# Nanobody variants against a cystatin domain-containing protein

The target was a cystatin domain-containing protein from Unidentata.

Target sequence: MMAGGLSTPKPATPEVQAIAEQVKAQLEAKVNQSCPIYEAVSYCLQVVAGTNYFIKVHVGPGEKDFAHLRVFEALPVYGGQVELAGFQLGKTRDEPIAYF

Starting nanobody, numbered sequentially along the chain: EVQLLESGGGEVQPGGSLRLSCAASGFTFRLFVMSWYRQAPGKQREWVSTIFILGVTHYAESVKGRFTISRDNAKNTLYLQMSSLRAEDTAVYYCAARDPSRKYPPSTVDDGIDYWGQGTLVTVKP

Predicted structure:
């Protein structure tokens, strides 16, 4: 039986930053604000018909200027699109990523 | 210039094993989603397996438990370890690369793939 649970959190890598960059414009449009600070901090994975990435991104200088992003990447055979599927604002650096 | 060069194909007995390699150049390999496809004579090309940039793997049902996809980003190389081979695995195997940052064009007919290799033939003797 395949379970789609969330992986253990890991520190972001340049590859995770690249994934986060793919949805930066989508986030900016949804919050109607530019994000000149946009640094991936940590992430979790969820295996689906593709991959869900749950990424903590530092988006401003304040203590609560972290966001948790849910990014869906489809298998190439199903189109291969990368979409911002959800987000949560007002997070802190140490606040754990939770399923949403 | 993008190149995907498959190797490792050949003839094998049923139940045997082969390891396919795909040497990649001309793009940032570690940032591409990599896949194997195959095409048997007289049939449409079919998806075999995909490995995402962070290492998540998926397999077609027909090959689960027998094939293992892997990548070595330091060597810009994609692999397919095939075991317990069957006659129905006979096909030309293709390496395929997808830039996940590229928006999906509505008219793409190649399963969302940006680059294809030339293929390597695997023959499982009857």
């Amino acid at each position: 039986m395949m379970a789609g649970g969330l992986s253990t959190p890991k520190p972001a890598t340049p590859e995770v930053q690249a994934i986060a960059e793919q949805v930066k414009a989508q986030l900016e449009a949804k919050v109607n604000q530019s994000c000149p600070i946009y640094e991936a901090v940590s992430y979790c994975l969820q295996v689906v018909a593709g991959t869900n990435y749950f990424i903590k991104v530092h988006v401003g200088p304040g203590e609560k200027d972290f966001a948790h992003l849910r990014v869906f990447e489809a298998l190439p055979v199903y189109g291969g699109q990368v979409e911002l599927a959800g987000f949560q604002l007002g997070k802190t650096r140490d606040e754990p990523i939770a399923y949403f | 210039e993008v190149q995907l060069l498959e190797s490792g194909g050949g003839e094998v007995q049923p139940g045997g094993s082969l390891r396919l390699s795909c040497a990649a150049s001309g793009f940032t390999f570690r940032l591409f989603v990599m896949s194997w496809y195959r095409q048997a004579p007289g049939k449409q090309r079919e998806w075999v397996s995909t490995i995402f940039i962070l290492g998540v793997t998926h397999y077609a049902e027909s090959v689960k438990g027998r094939f293992t996809i892997s990548r070595d980003n330091a060597k810009n190389t994609l692999y397919l370890q095939m075991s317990s081979l069957r006659a129905e695995d006979t096909a030309v195997y293709y390496c395929a690369a997808r830039d996940p940052s590229r928006k999906y064009p509505p008219s793409t007919v190649d399963d969302g793939i940006d680059y294809w290799g030339q293929g390597t033939l695997v023959t499982v003797k009857p």

None of these binders was made or assayed; all structures and binding effects are predictions.

## The CDR loops

The first step, F52K+R98Q, changed two binder residues. Phe52 had rested against target Gly50, Glu73, Ala74 and Leu75, while Arg98 had contacted target Pro76 and Gly80 and hydrogen-bonded to the backbone of Gly79 and Gly80. With both changes installed, the nanobody was predicted to be a far inferior binder. It could not be placed reliably on the target, and the loss could not be assigned to either change. The starting design remained the baseline.

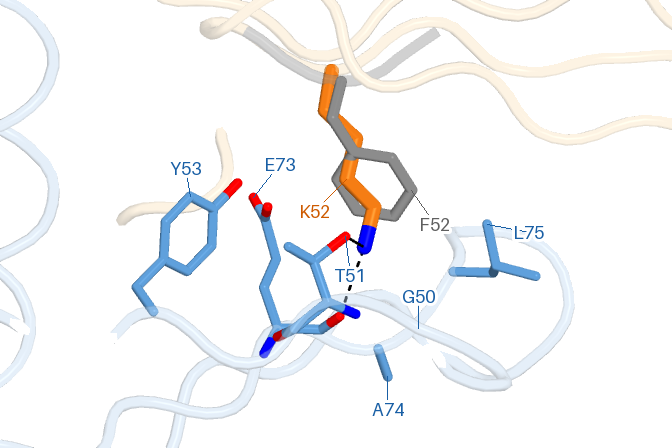
F52K, with the old side chain in gray, the new one in orange, and target Gly50, Thr51, Tyr53, Glu73, Ala74 and Leu75 in blue. Here and below, any dashes link polar atoms that lie close in one sampled model; a bond that most other predictions lack is treated as absent in the text.

Y104H replaced a CDR3 tyrosine that had no consistent contact with the target. In this variant, the binder's modelled hold was essentially unchanged. His104 made no lasting contact either, although binder Asp111 now touched target Val77. Position 104 probably contributed little with either ring, and the change was not kept.

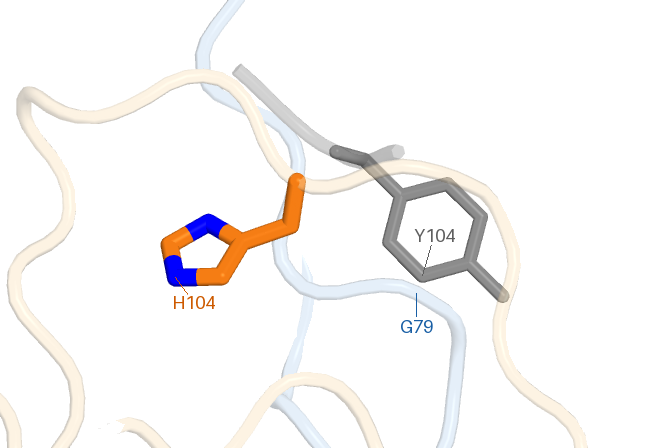
Y104H, shown with target Gly79.

R30S+L54F altered binder Arg30, which formed a salt bridge with target Glu15, and Leu54, which lay among target Val16, Ile19, Tyr43 and Tyr53. With the pair in place, predicted binding was far weaker than for the baseline. No dependable complex emerged, and both changes were dropped. A phenyl ring may have crowded the hydrophobic patch between the target's helix and strands, but its effect was not separated from that of the lost charge.

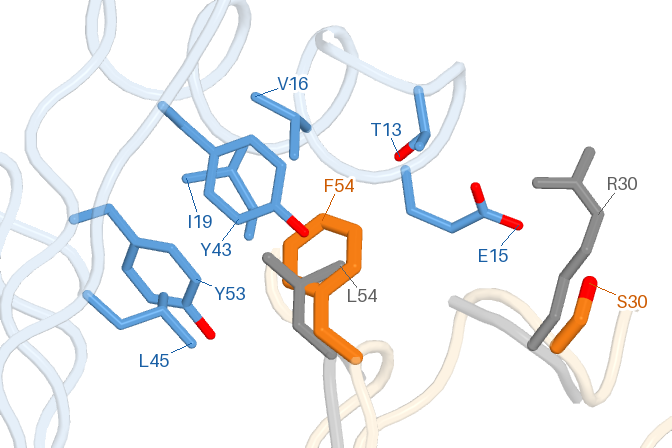
R30S+L54F, with target residues including Glu15, Val16, Ile19, Tyr43 and Tyr53.

## CDR2 at the target's strands

F52L changed only the binder phenylalanine that lay against target Gly50 and Glu73 through Leu75. With leucine installed, the design was computed to be a much poorer binder and was set aside. Its position on the target was uncertain. Hydrophobic character alone was apparently insufficient here, perhaps because a branched side chain fitted badly where a flat ring had been.

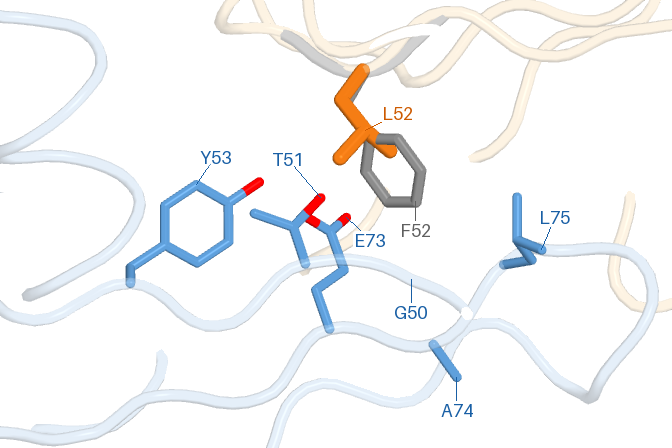
F52L laid onto the earlier design's pose, with target Gly50, Thr51, Tyr53, Glu73, Ala74 and Leu75.

F52T exchanged the same ring for a small side chain bearing a hydroxyl. In this variant, the predicted hold on the target was far weaker, and Phe52 stayed. Again there was no trustworthy model of the contacts. Threonine, which branches close to the backbone, may have given up the ring's contact surface without reaching any polar partner in return.

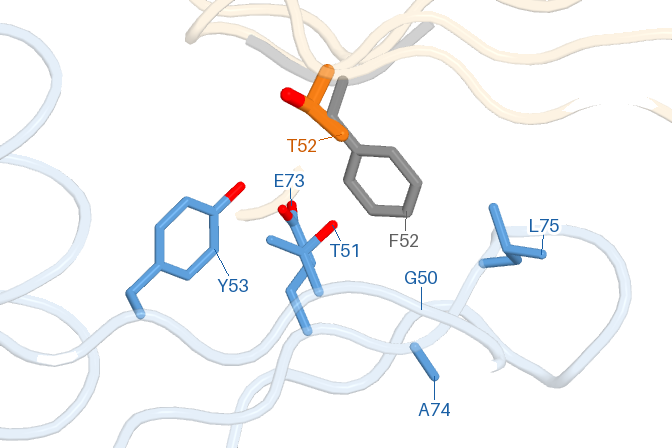
F52T, with target residues including Thr51, Tyr53, Glu73 and Leu75.

## CDR3 and CDR1 around the target's helix and Pro76

S101R replaced a CDR3 serine that touched Gln22 of the target's helix and hydrogen-bonded to it through the binder's backbone. With arginine in place, predicted binding was stronger, and this design became the baseline. Arg101 made the same contacts as serine, so they did not explain the gain. Longer-range attraction to the helix's acidic residues was one possibility.

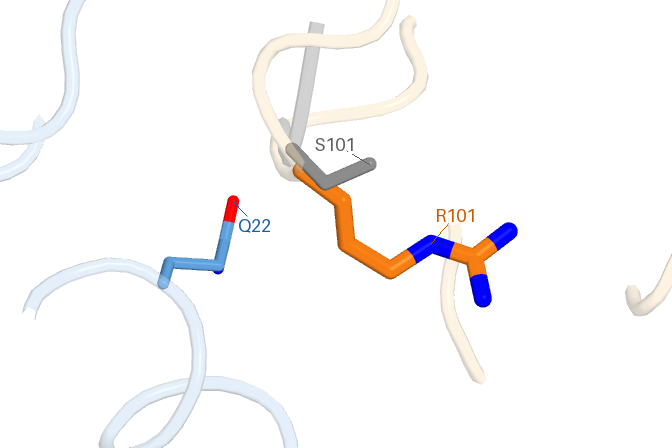
S101R, shown with target Gln22.

S35W+R101S put tryptophan at binder Ser35, which only grazed target Pro76, and restored serine beside target Gln22. With both installed, the nanobody was expected to be a far inferior binder, and neither was retained. No reliable binding arrangement was found. The return to serine presumably undid the preceding gain, and the bulky indole may also have lacked room near Pro76.

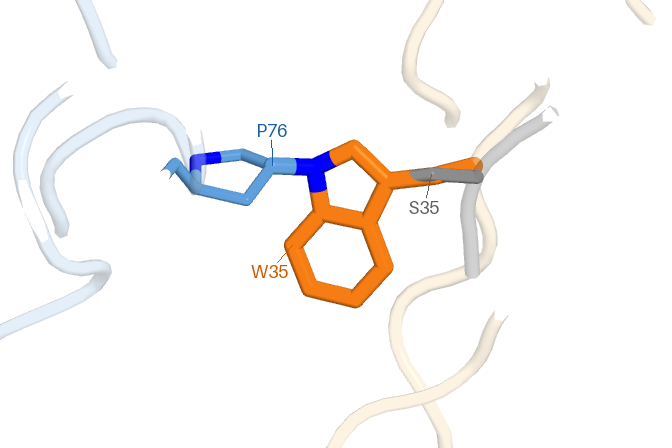
S35W, shown with target Pro76.

P100Q changed a CDR3 proline that made only glancing contact with target Gln22, Glu73 and Val82. In this variant, the computed hold was about the same. Gln100 lay against target Ile19 and hydrogen-bonded through its backbone to Gln22, while binder Arg101 lost its packing against Gln22. These gains and losses probably offset each other, and the baseline kept proline.

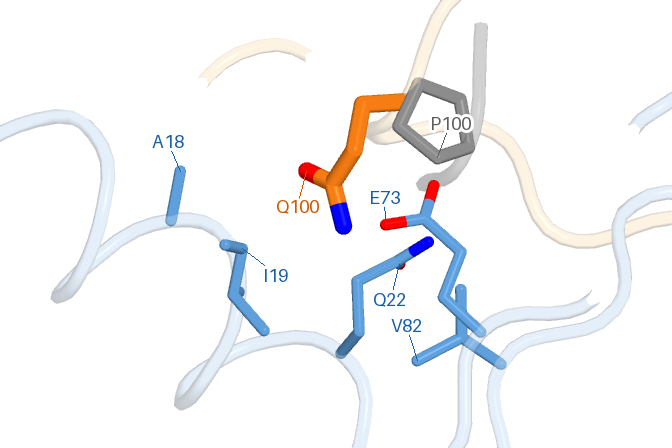
P100Q, with target Ala18, Ile19, Gln22, Glu73 and Val82.

R101L put a nonpolar side chain in place of the binder arginine that touched target Gln22 and bonded to it through the backbone. With leucine in place, modelled binding was weaker than for the baseline. Leu101 still contacted Gln22, but the hydrogen bond was absent. This polar edge of the interface seemed to suit arginine better, so Arg101 stayed.

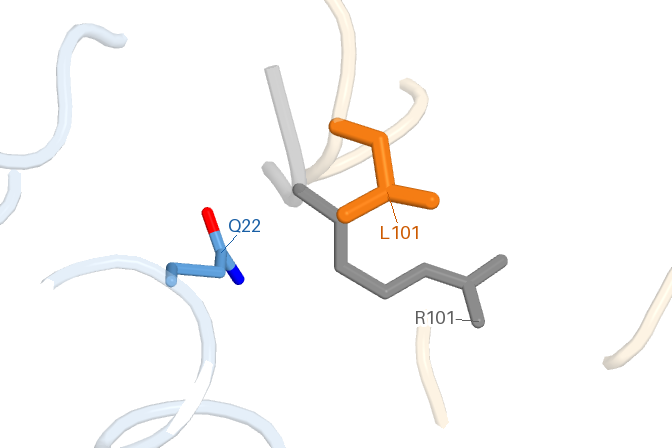
R101L, shown with target Gln22.

R101G removed that side chain beside target Gln22 altogether. With glycine installed, the nanobody was predicted to be an inferior binder, and the change was discarded. Gly101 only brushed Gln22. The likely costs were the lost surface and charge, along with a more flexible loop.

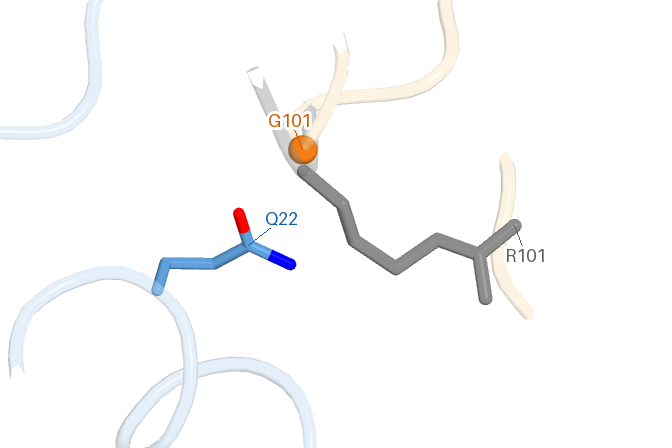
R101G, shown with target Gln22.

R30K+R101Y changed the binder arginines that formed the salt bridge to target Glu15 and the contact with target Gln22. In this variant, the expected hold was far weaker, and the baseline stood. The complex was too uncertain for its contacts to be read. Because lysine preserved the charge at position 30, the rigid tyrosine ring was the more plausible cause, though it was not tried alone.

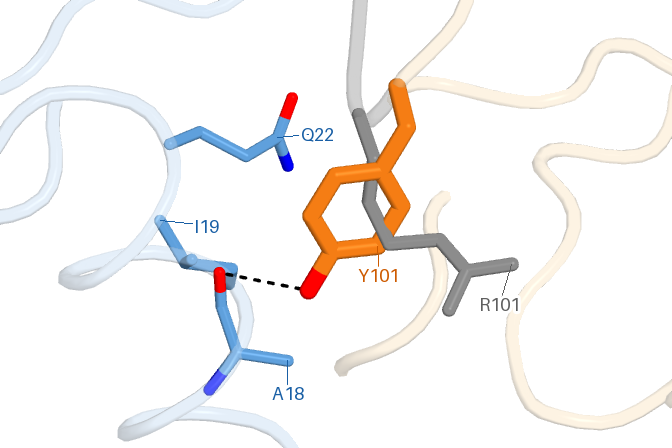
R101Y, with target Ala18, Ile19 and Gln22.

P100I placed a branched hydrophobic residue at the binder proline that skimmed target Gln22, Glu73 and Val82. With it in place, predicted binding was stronger than for the baseline, and Ile100 was carried forward alongside Arg101. The isoleucine settled against target Glu73, while Arg101 lost its backbone hydrogen bond to Gln22. Better filling of the space between helix and strand probably outweighed that bond.

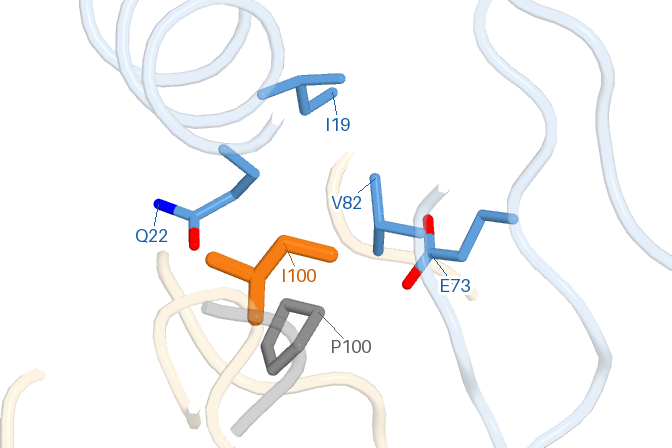
P100I, with target Ile19, Gln22, Glu73 and Val82.

R30Q substituted a neutral amide for the binder arginine paired with target Glu15. With glutamine installed, the design was computed to be a roughly equivalent binder and was not adopted. Gln30 scarcely reached Glu15, and binder Arg98 lost its contact with target Pro76. The salt bridge therefore appeared to add little, as is common for ion pairs that compete with water.

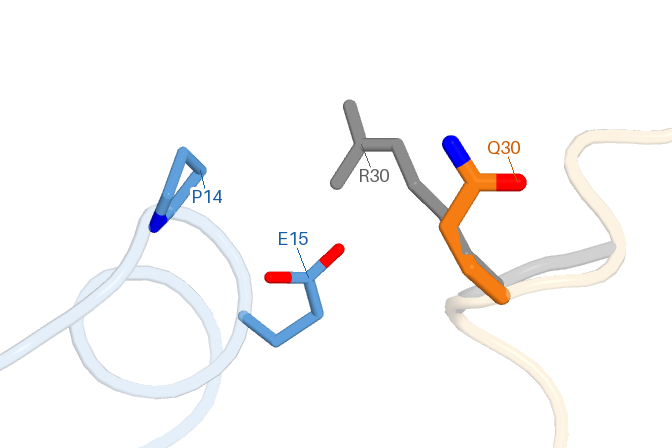
R30Q, with target Pro14 and Glu15.

## CDR2 and the contacts around target Pro76

I53Y+R98N altered binder Ile53, which lay against target Glu15 and Ile19, and binder Arg98, which engaged Pro76 and the backbone of Gly79 and Gly80 in a target loop. In this variant, the modelled hold was far weaker, and the pair was rejected. The binder's new tyrosine kept the helix contacts, reached the target's own Tyr53 and hydrogen-bonded to target Glu73. Asn98 retained only the Pro76 contact.

Elsewhere, binder Ile100 shifted from target Glu73 to Ala18 and Ile19, and binder Tyr104 bonded to target Glu83. Binder Phe52 and Leu54 lost touch with target Ala74 and Ile19, respectively. Asparagine was probably too short to reach the loop backbone, and tyrosine may have displaced its neighbours; either could have outweighed the added contacts.

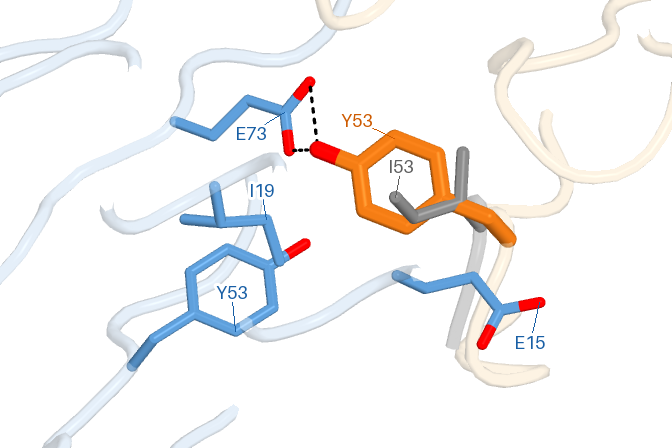
I53Y in the binder, with target Glu15, Ile19, Tyr53 and Glu73.

S35G+F52N removed the binder serine side chain at the fringe of target Pro76 and replaced the ring lying on target Gly50, Glu73, Ala74 and Leu75. With both in place, predicted binding was stronger, and the variant became the baseline. Asn52 hydrogen-bonded to target Thr51, Tyr53 and Glu73, whereas Gly35 made no persistent contact. Binder Leu54 gained a contact with target Glu15 as Leu31 lost one, and binder His58 no longer touched target Ala49.

A compact amide can both donate and accept hydrogen bonds, which plausibly matched these polar strand residues in a way that lysine, leucine and threonine had not. Glycine may also have helped, since neither change was examined alone.

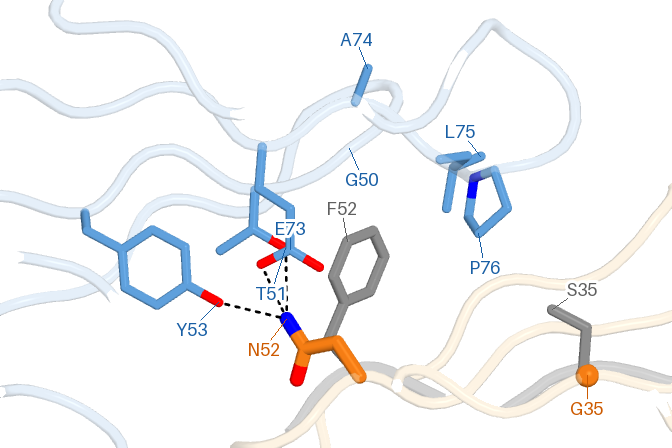
S35G+F52N, with target residues including Thr51, Tyr53, Glu73 and Pro76.

T50L enlarged a CDR2 threonine that sat against target Leu75 and Pro76. With leucine installed, the nanobody was predicted to be a far inferior binder, so Thr50 stayed. Leu50 touched the same residues, and binder Asp111 reached Pro76. However, binder Val33 lost Pro76, Asn52 lost its bond to target Thr51, and Leu54 lost target Leu45. The extra bulk probably wedged the neighbouring surfaces apart.

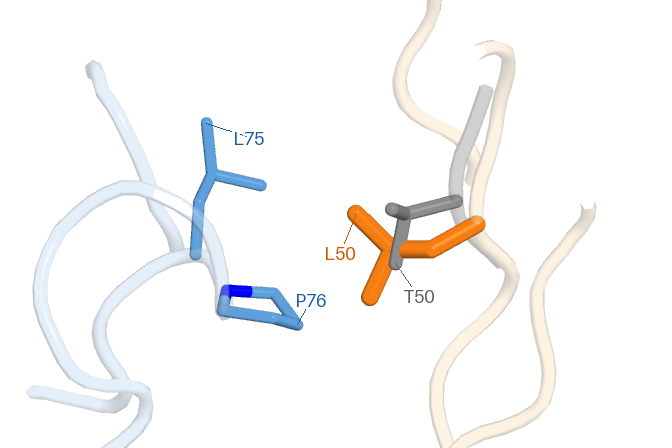
T50L, with target Leu75 and Pro76.

V33S put a small polar residue in place of the CDR1 valine resting on target Pro76. In this variant, the computed hold was much weaker, and valine was retained. Ser33 made only marginal contact with target Glu73 and Pro76. Binder Ile100 gained target Ala18, but binder Thr50 and Arg98 lost their packing against Leu75 and Pro76, respectively. Valine's methyl groups seemed to help seat this whole stretch of the target loop.

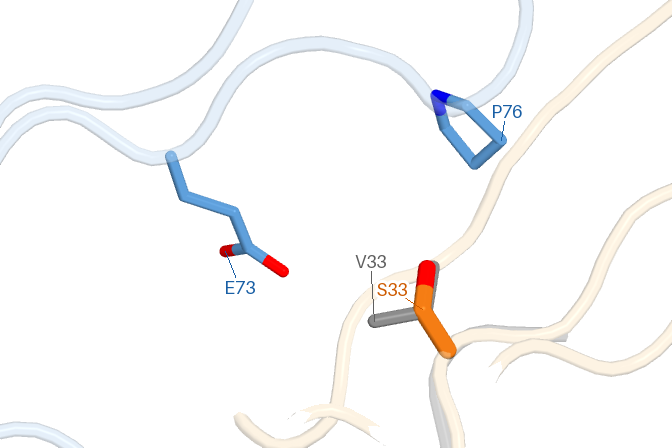
V33S, with target Glu73 and Pro76.

I53E+H58L changed binder Ile53, next to target Glu15 and Ile19, and binder His58, which contacted target Val47, Gly50 and Leu75 and hydrogen-bonded to the backbone of Val48 and Gly50. With both in place, predicted binding was far weaker than for the baseline, and neither was kept. The binder had no well-defined placement. Glutamate may have been repelled by Glu15, and leucine's side chain cannot form hydrogen bonds, but their separate effects were unresolved.

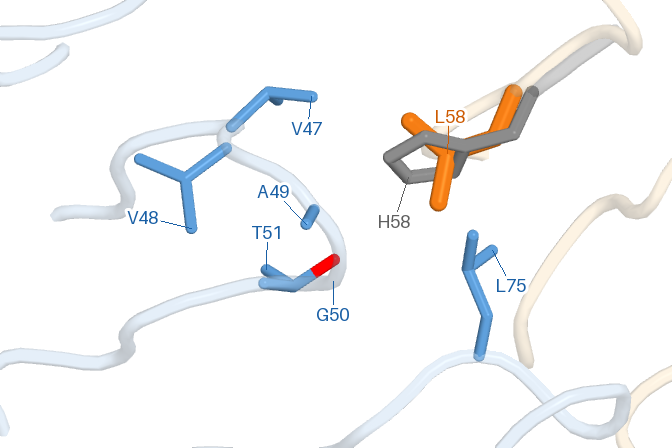
H58L, with target Val47, Val48, Ala49, Gly50, Thr51 and Leu75.

## The whole interface

The best design carried S35G+F52N+P100I+S101R. It was predicted to bind far better than the starting nanobody, and its interface was modelled with confidence.

Final sequence: EVQLLESGGGEVQPGGSLRLSCAASGFTFRLFVMGWYRQAPGKQREWVSTINILGVTHYAESVKGRFTISRDNAKNTLYLQMSSLRAEDTAVYYCAARDIRRKYPPSTVDDGIDYWGQGTLVTVKP

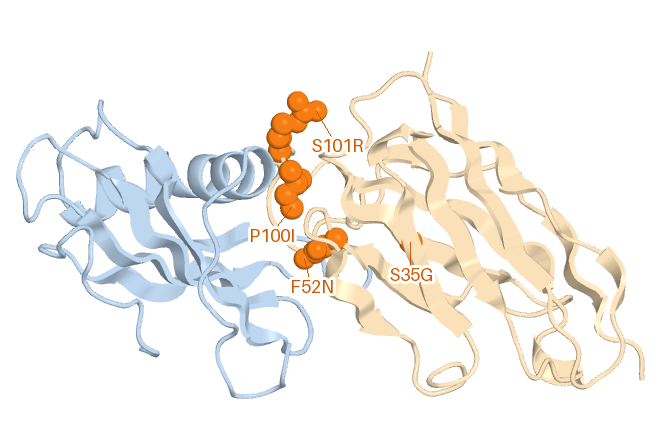
The final complex, with the target in pale blue, the binder in pale orange and the side chains that differ from the start as orange spheres.

At the target's strands, the predictions favored a compact amide at binder position 52, bonded to Thr51, Tyr53 and Glu73 and accompanied by glycine at position 35. Along the helix, they favored hydrophobic Ile100, which in the final model touched target Ile19, Glu73 and Val82, and the long, charged Arg101 beside target Gln22. Binder positions 30 and 104 tolerated glutamine and histidine, respectively.

Around target Leu75 and Pro76, the preferred binder residues were the small, branched Val33 and Thr50. The best design also kept aliphatic Ile53 and Leu54 against the helix, with His58 and Arg98 hydrogen-bonding to the backbone of target loops, although evidence for these four came only from paired changes. Binder Trp47 and Val56 supplied nonpolar contacts but were never varied.

The predictions argued against leucine or threonine at position 52, leucine's bulk at 50, serine at 33, and leucine or glycine at 101. More tentatively, they disfavored large rings at 35, 53, 54 and 101, an acidic residue facing target Glu15, and replacements at 58 or 98 that could not keep the hydrogen bonds to the target's backbone.